# Shaping a minibinder for a bacterial MSMEG_0570 family protein

The target is a bacterial MSMEG_0570 family protein.

Target sequence: MPEVRFLVRWPDASTDDCYSPSTAIKEHLDAGTPYALADFLARSRRGLGAASERVRAKYGFACSSAMDQLARIETKAAAFQGDGDAVVRVERFSP

Starting binder sequence: SLKEKSEYLLDKMYPGLSERDRAEMLRKVARDIEFSIRKRGVEAITDKLIENMIRFLYEQMFLN

The predicted pose of the binder on its target:
């Protein structure tokens, strides 16, 4: 089951190198697309949830690293909640 | 203990790991065990489940 990393650029131009335990995240986020903050959060929840479910279905346990990544994304996003124009972008996937 | 069980199973399954890689894998296994205990209780933590966690983590770290 291939690991995927995705580089997130936040509204303040900072970046985070994020983890997903499977390619399912690519079905929910596109590289280069500017997302409103709420849309980015919804897509991240669905994508990391789907990736964690693939681990559970194949190996019999829920992936703690996927849930940790989602929690980190939600924590960072909270810093921008008051900015109605906040845009988040995935710069690239690796691979 | 579950820690000692994890060490035994990891060493049996992948005896050639560097000390750094072994330590990192044991840390991640312990975290997934703790997470599974919270969701399903300690009785869910079988040798087979620990082996599956070890196999998953090895594949993620080294066989992508």
């Amino acid at each position: 089951m291939p690991e995927v990393r995705f580089l997130v650029r936040w509204p303040d131009a900072s970046t985070d190198d994020c983890y997903s335990p499977s390619t399912a995240i690519k079905e929910h986020l596109d590289a280069g697309t500017p997302y409103a903050l709420a849309d980015f959060l919804a897509r991240s929840r669905r994508g990391l949830g789907a990736a964690s479910e693939r681990v559970r279905a194949k190996y019999g346990f829920a992936c703690s690293s996927a849930m940790d990544q989602l929690a980190r994304i939600e924590t960072k996003a909270a810093a921008f909640q008051g900015d109605g124009d906040a845009v988040v972008r995935v710069e690239r996937f690796s691979p | 203990s579950l820690k000692e069980k994890s060490e035994y199973l990891l060493d049996k399954m992948y005896p050639g790991l560097s000390e750094r890689d072994r330590a990192e894998m044991l840390r991640k296994v312990a975290r997934d065990i703790e997470f599974s205990i919270r969701k399903r209780g300690v009785e869910a933590i079988t040798d087979k489940l620990i082996e599956n966690m070890i196999r998953f983590l090895y594949e993620q770290m080294f066989l992508n």

All structures and binding effects described here are computed predictions, and none has been measured.

## The contact face of binder helices 2 and 3

What does p.Arg31Gln + p.Phe56Met do to the starting binder?

Result: The pair is predicted to impair binding severely, so the starting binder remains the incumbent, the best design so far. In it, binder Arg31 on helix 2 hydrogen-bonds to target Ser64 and Ser65, while binder Phe56 on helix 3 nestles among target Pro21, Val55, Tyr59, Phe61 and Cys63. The mutant cannot be placed reliably. Flexible methionine may fill this hydrophobic patch less well than a ring, though either mutation could be responsible.

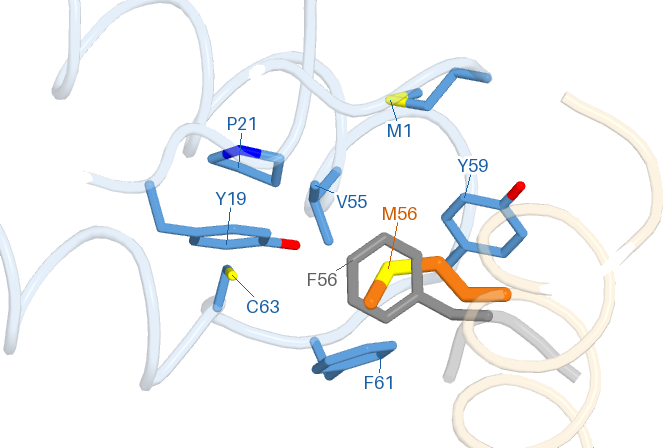
Binder p.Phe56Met, with the old side chain gray, the new one orange and target residues, including Pro21, Val55, Tyr59 and Phe61, blue. These views use one predicted model apiece and draw its polar contacts as dashes; the text follows the consensus of the predictions, so the two can differ.

How does p.Phe56Tyr + p.Glu59Asp fare?

Result: It is predicted to be very damaging, and the incumbent stays. No dependable binding mode emerges. Tyrosine keeps the ring at binder position 56 but brings a hydroxyl into largely nonpolar surroundings. Aspartate shortens binder Glu59, which may put its hydrogen bond to target Tyr59 out of reach.

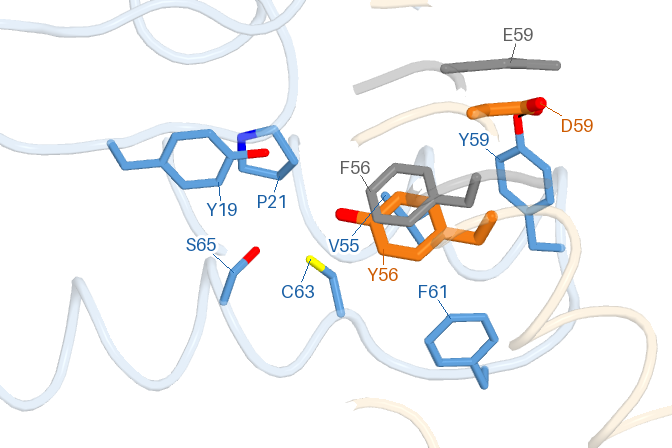
Binder p.Phe56Tyr + p.Glu59Asp, with target residues including Pro21, Val55, Tyr59 and Phe61.

What follows from p.Ser36Asp + p.Glu59Ile?

Result: This design is predicted to impair binding greatly and is dropped. The binder docks differently. Its residue 59 leaves the hydrogen bond with target Tyr59 and, as isoleucine, lies against target Arg45 and Leu70. Binder residue 36, which grazes target Phe61 as serine, skims target Ala62 and Ser64 as aspartate. Losing a polar anchor or adding a charge near the interface could each disfavor the original arrangement.

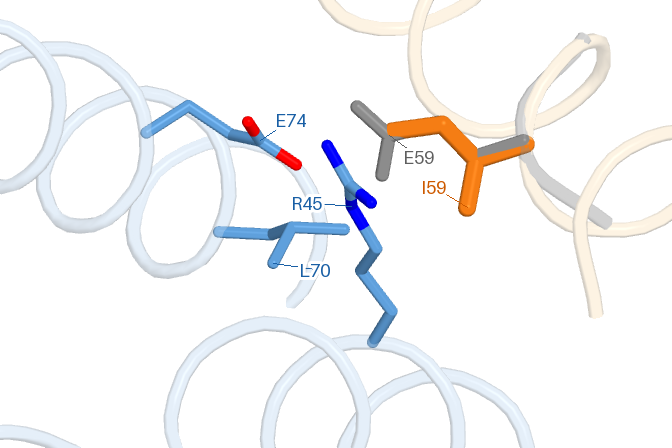
Binder p.Glu59Ile with target Arg45, Leu70 and Glu74, the old binder overlaid on the new pose.

What about p.Asn52Leu + p.Glu59Ser?

Result: Together they are predicted to be highly damaging, and neither is kept. In the incumbent, both binder residues hold target Tyr59: Asn52 rests against it and bonds to its backbone, and Glu59 bonds to its side chain. The mutant's placement is uncertain, but leucine's side chain cannot hydrogen-bond, and serine may be too short to replace glutamate.

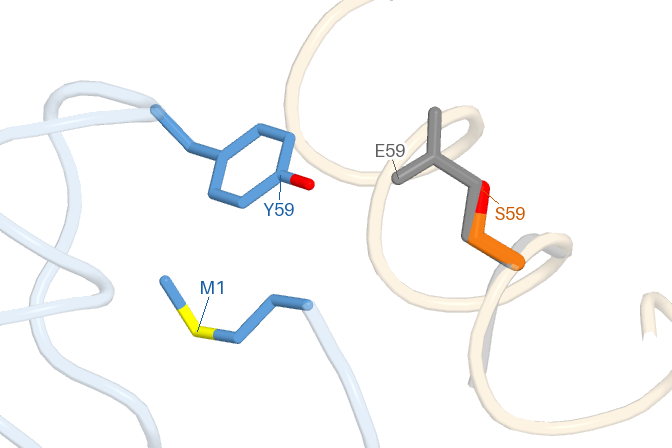
Binder p.Glu59Ser with target Met1 and Tyr59, the variant overlaid on the earlier design's pose.

How does the binder respond to p.Ser36Ala + p.Phe56Asn?

Result: The mutations are predicted to impair binding sharply, leaving the incumbent in place. They yield no trustworthy complex. Binder Ser36 only brushes target Phe61, so the likelier cause is the exchange of binder Phe56 for a small polar amide, poorly suited to the hydrophobic patch.

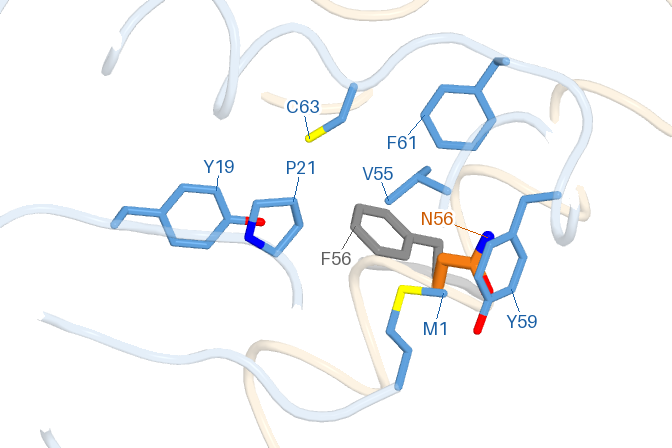
Binder p.Phe56Asn overlaid on the earlier design's pose, with target residues including Pro21, Val55, Tyr59 and Phe61.

## The aromatic contacts and their surroundings

What does p.Arg40Met + p.Arg55Leu do?

Result: The pair is predicted to improve binding, and this design becomes the incumbent. On helix 2, binder Arg40 gives up a hydrogen bond to the backbone of target Gly60, which methionine merely grazes. On helix 3, binder Arg55 has no lasting contact, whereas leucine settles against target Tyr59. That nonpolar contact may outweigh the lost bond, although neither mutation is tested alone.

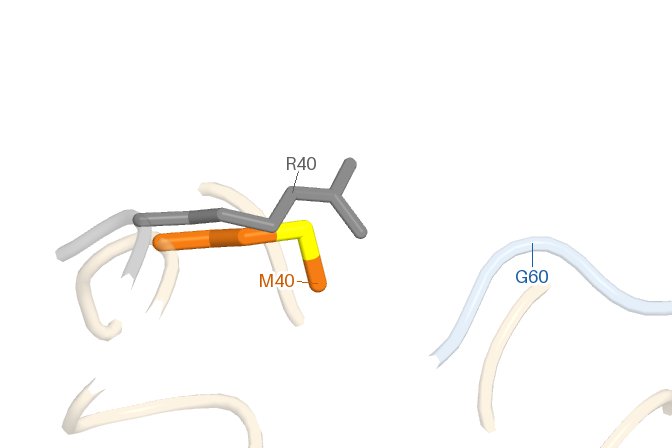
Binder p.Arg40Met beside target Gly60.

How does p.Phe56Ile + p.Gln60Val compare with the incumbent?

Result: It is predicted to be severely damaging and is discarded. Binder Gln60, on helix 3, hydrogen-bonds to target Tyr19 and the backbones of target Met1 and Pro21, and leans on target Glu3. Valine cannot make those bonds, and isoleucine lacks the broad, flat face of binder Phe56. With no reliable model of the mutant complex, both explanations remain inferences.

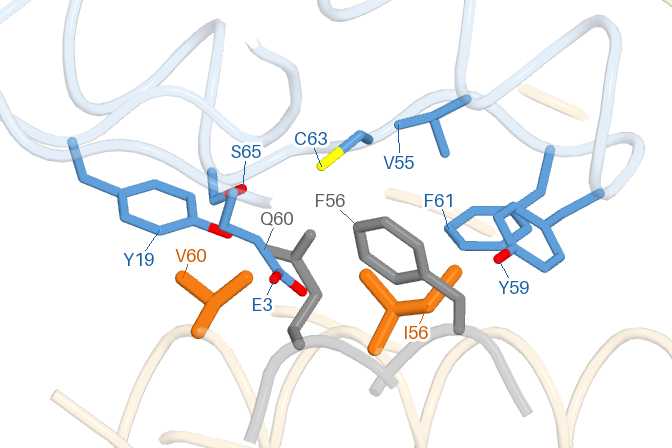
Binder p.Phe56Ile + p.Gln60Val, with target residues including Glu3, Tyr19, Tyr59 and Phe61.

What is the effect of p.Tyr8Arg + p.Arg38Leu?

Result: These mutations are predicted to be advantageous, and both are carried forward. Neither binder position 8 on helix 1 nor position 38 on helix 2 touches the target steadily, before or after. The contacts do not explain the gain.

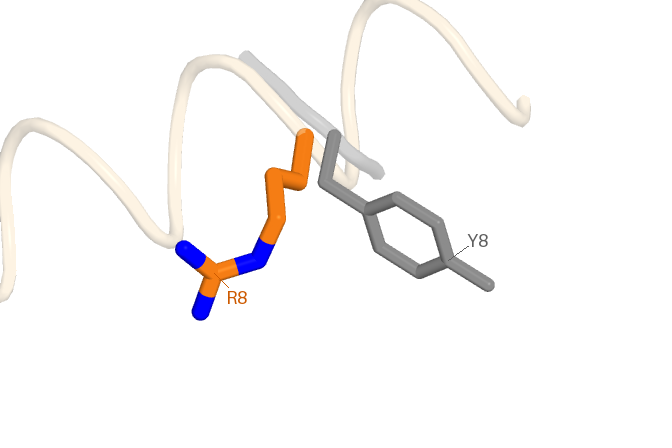
Binder p.Tyr8Arg, with no target residue close enough to draw.

What happens with p.Met53Gln + p.Phe56Val?

Result: The design is predicted to impair binding heavily, so the incumbent stands. Binder Met53 and Phe56, about a turn apart on helix 3, both press against target Phe61. The mutant finds no convincing position on the target. Making one residue polar and the other much smaller probably erodes their shared hydrophobic surface.

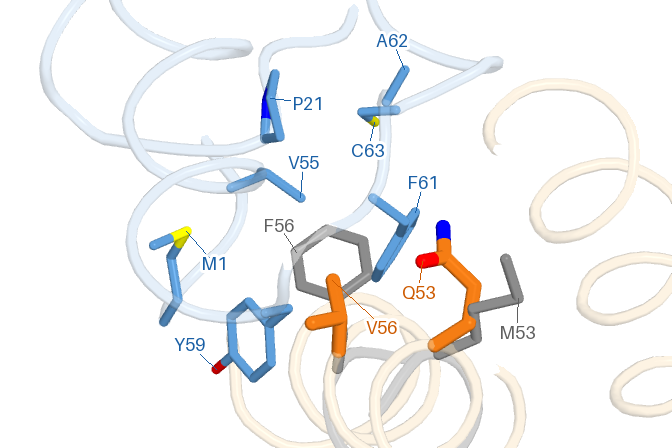
Binder p.Met53Gln + p.Phe56Val overlaid on the earlier design's pose, with target residues including Val55, Tyr59 and Phe61.

How does p.Phe35His + p.Gln60Phe fare?

Result: This combination is predicted to be very damaging and is not retained. In the incumbent, binder Phe35 on helix 2 covers target Ala62, Cys63, Ser64 and Met67. Histidine makes that position more polar, while phenylalanine removes the hydrogen-bonding amide of binder Gln60. Either could matter, and the modelled complex is too uncertain to show new contacts.

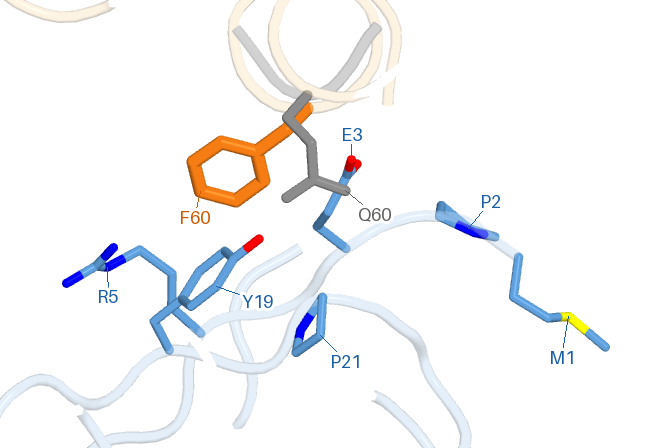
Binder p.Gln60Phe, with target residues including Met1, Glu3, Tyr19 and Pro21.

## The polar contacts and positions outside the interface

What comes of p.Arg31Glu + p.Glu59Asp?

Result: The pair is predicted to impair binding, and the incumbent is unchanged. There, binder Arg31 now forms a salt bridge with target Asp68. Glutamate instead sets one negative charge beside another, which is likely repulsive. Binder Asp59 keeps glutamate's hydrogen bond to the backbone of target Met1 but loses the one to target Tyr59. Binder Leu55 also loses contact with that tyrosine.

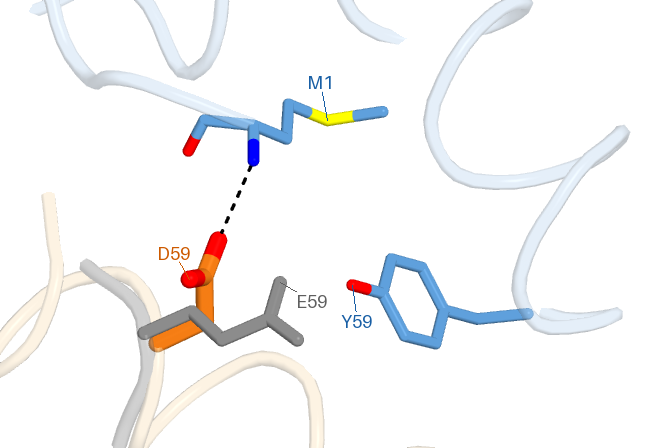
Binder p.Glu59Asp with target Met1 and Tyr59.

What about p.Arg31Met + p.Asn52Ile?

Result: They are predicted to be strongly damaging and are set aside. No bound arrangement is well supported. Methionine lacks the charge that pairs binder Arg31 with target Asp68, and isoleucine cannot reproduce the bond from binder Asn52 to the backbone of target Tyr59. Nonpolar bulk seems a poor substitute at one or both sites.

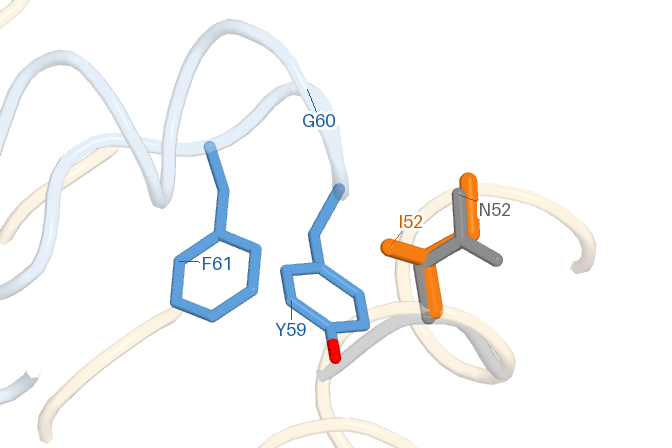
Binder p.Asn52Ile overlaid on the earlier design's pose, with target Tyr59, Gly60 and Phe61.

How does the binder respond to p.Glu24Phe + p.Ile37Met?

Result: This design is predicted to improve binding and takes over as the incumbent. Neither of these helix 2 positions has a steady target contact in either form, but contacts shift elsewhere. Binder Ser36 gains a hydrogen bond to the backbone of target Ala62, binder Lys39 meets that same alanine, and binder Gln60 now also lies against target Tyr19. Binder Phe56 loses touch with target Cys63. The benefit may be indirect, through a small change in how the helices sit.

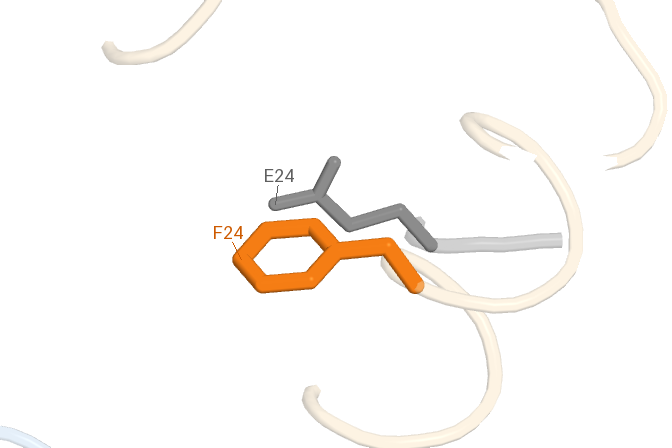
Binder p.Glu24Phe, with no target residue near enough to show.

## From target Met67 to the target's N terminus

What follows from p.Met13Gln + p.Phe35Leu?

Result: The combination is predicted to be advantageous, and both mutations join the incumbent. Binder Leu35 keeps the ring's contacts with target Ala62, Ser64 and Met67, though not Cys63, which suggests that this site does not require an aromatic. Binder position 13, on helix 1, makes no steady target contact before or after. The contacts do not reveal which mutation brings the gain.

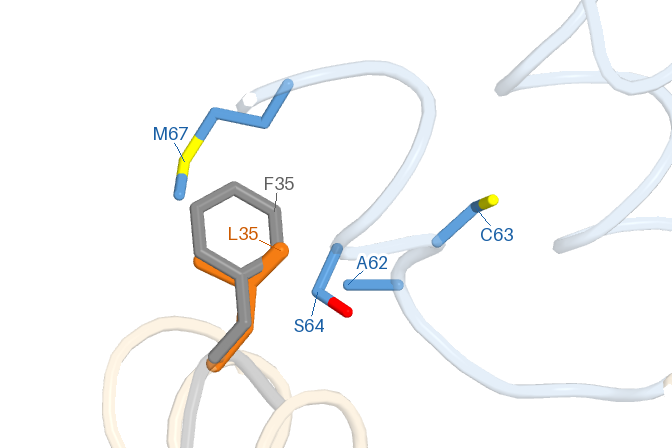
Binder p.Phe35Leu with target Ala62, Cys63, Ser64 and Met67.

What is the effect of p.Leu35Phe + p.Glu59Lys?

Result: It is predicted to be damaging, so the binder keeps Leu35 and Glu59. Phenylalanine touches the same target residues as leucine. Lysine, however, forfeits glutamate's hydrogen bonds to target Met1 and Tyr59 and brings a positive charge near target Lys58, a plausible source of the loss. Elsewhere, binder Met40 gains contact with target Ala62 while binder Ser36 loses its bond there, and binder Phe56 trades target Met1 for Cys63.

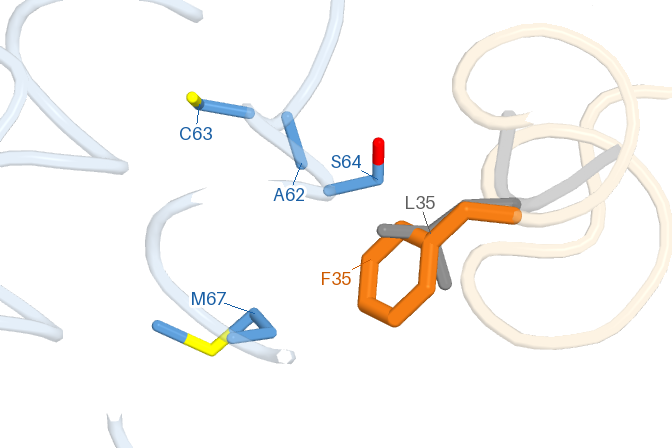
Binder p.Leu35Phe with target Ala62, Cys63, Ser64 and Met67.

How does p.Arg31Gln + p.Asn52Ile compare?

Result: These mutations are predicted to impair binding drastically, and the incumbent holds. The mutant cannot be docked with any certainty. Glutamine is polar but neutral, so it cannot replace the salt bridge from binder Arg31 to target Asp68. Removing the amide of binder Asn52, which bonds to the backbone of target Tyr59, may also contribute.

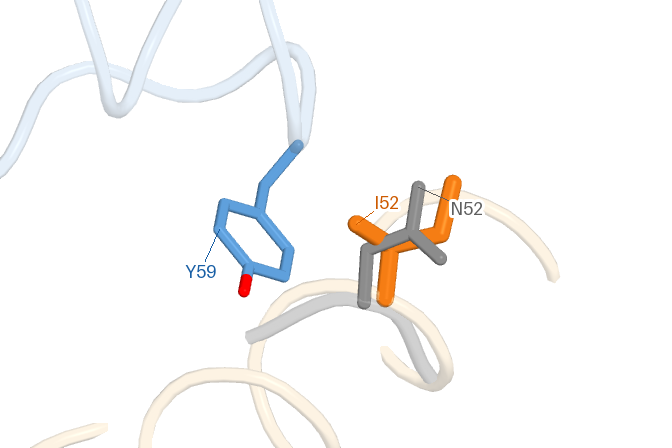
Binder p.Asn52Ile with target Tyr59, the variant overlaid on the earlier design's pose.

What happens with p.Leu35Tyr + p.Gln60Arg?

Result: The design is predicted to be highly damaging and is not kept. Binder Tyr35 retains leucine's partners. Binder Arg60 still bonds to the backbones of target Met1 and Pro21 and rests on target Met1 and Glu3, but loses glutamine's hold on target Tyr19, perhaps because it is too long. Hydrogen bonds from binder Ser36 to target Ala62 and from binder Glu59 to target Met1 also disappear. Binder Met40 picks up target Ala62, and binder Phe56 exchanges target Met1 for Cys63.

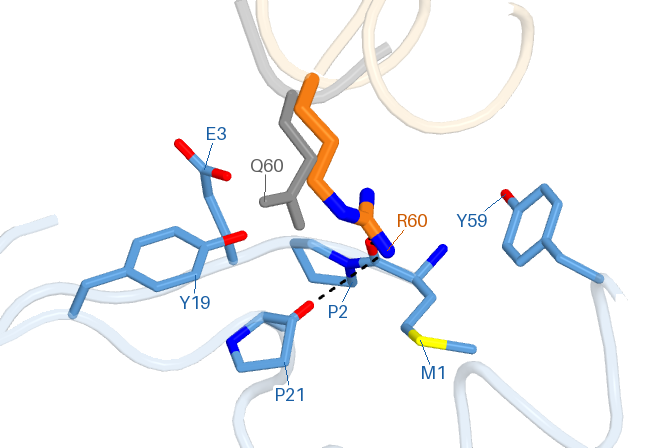
Binder p.Gln60Arg, with target residues including Met1, Glu3, Tyr19 and Pro21.

## The whole interface

The best design overall carries p.Tyr8Arg + p.Met13Gln + p.Glu24Phe + p.Phe35Leu + p.Ile37Met + p.Arg38Leu + p.Arg40Met + p.Arg55Leu. Together these are predicted to improve binding greatly over the start, with a confidently modelled interface.

Final binder sequence: SLKEKSERLLDKQYPGLSERDRAFMLRKVARDIELSMLKMGVEAITDKLIENMILFLYEQMFLN

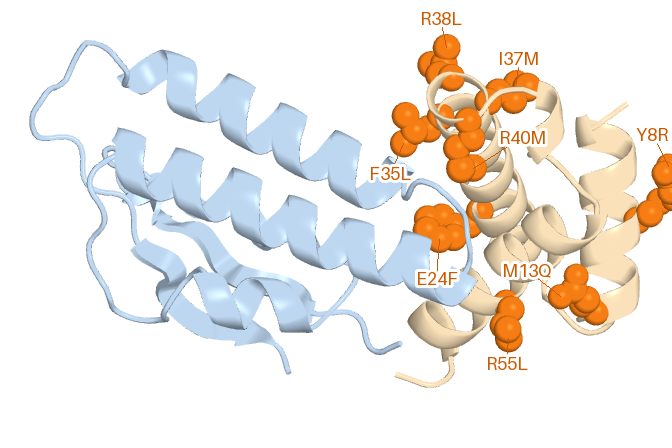
The whole final complex, with the target pale blue, the binder pale orange and side chains that differ from the start as orange spheres.

What does this target want from a binder?

The predictions favor a hydrophobic center around target Tyr59 and Phe61, formed by binder Phe56 with Leu49, Met53 and Leu55. Beside it, they favor a nonpolar residue such as leucine at binder position 35, facing target Ala62 and Met67.

Around this center they favor well-matched polar side chains. On helix 2, binder Arg31 pairs with target Asp68, binder Asp32 bonds to target Ser64, and binder Ser36 to the backbone of target Ala62. On helix 3, binder Asn52 and Glu59 hold target Tyr59, while binder Gln60 links target Tyr19, Met1 and Pro21. The binder's terminal Asn64 meets target Pro2 and Glu3.

The predictions disfavor replacing binder Phe56, even with tyrosine, removing the amides at binder positions 52 and 60, or changing binder Arg31 or Glu59, including reversals that bring like charges together. Because every design changes two residues at once, these preferences are inferred from patterns across designs rather than from isolated mutations.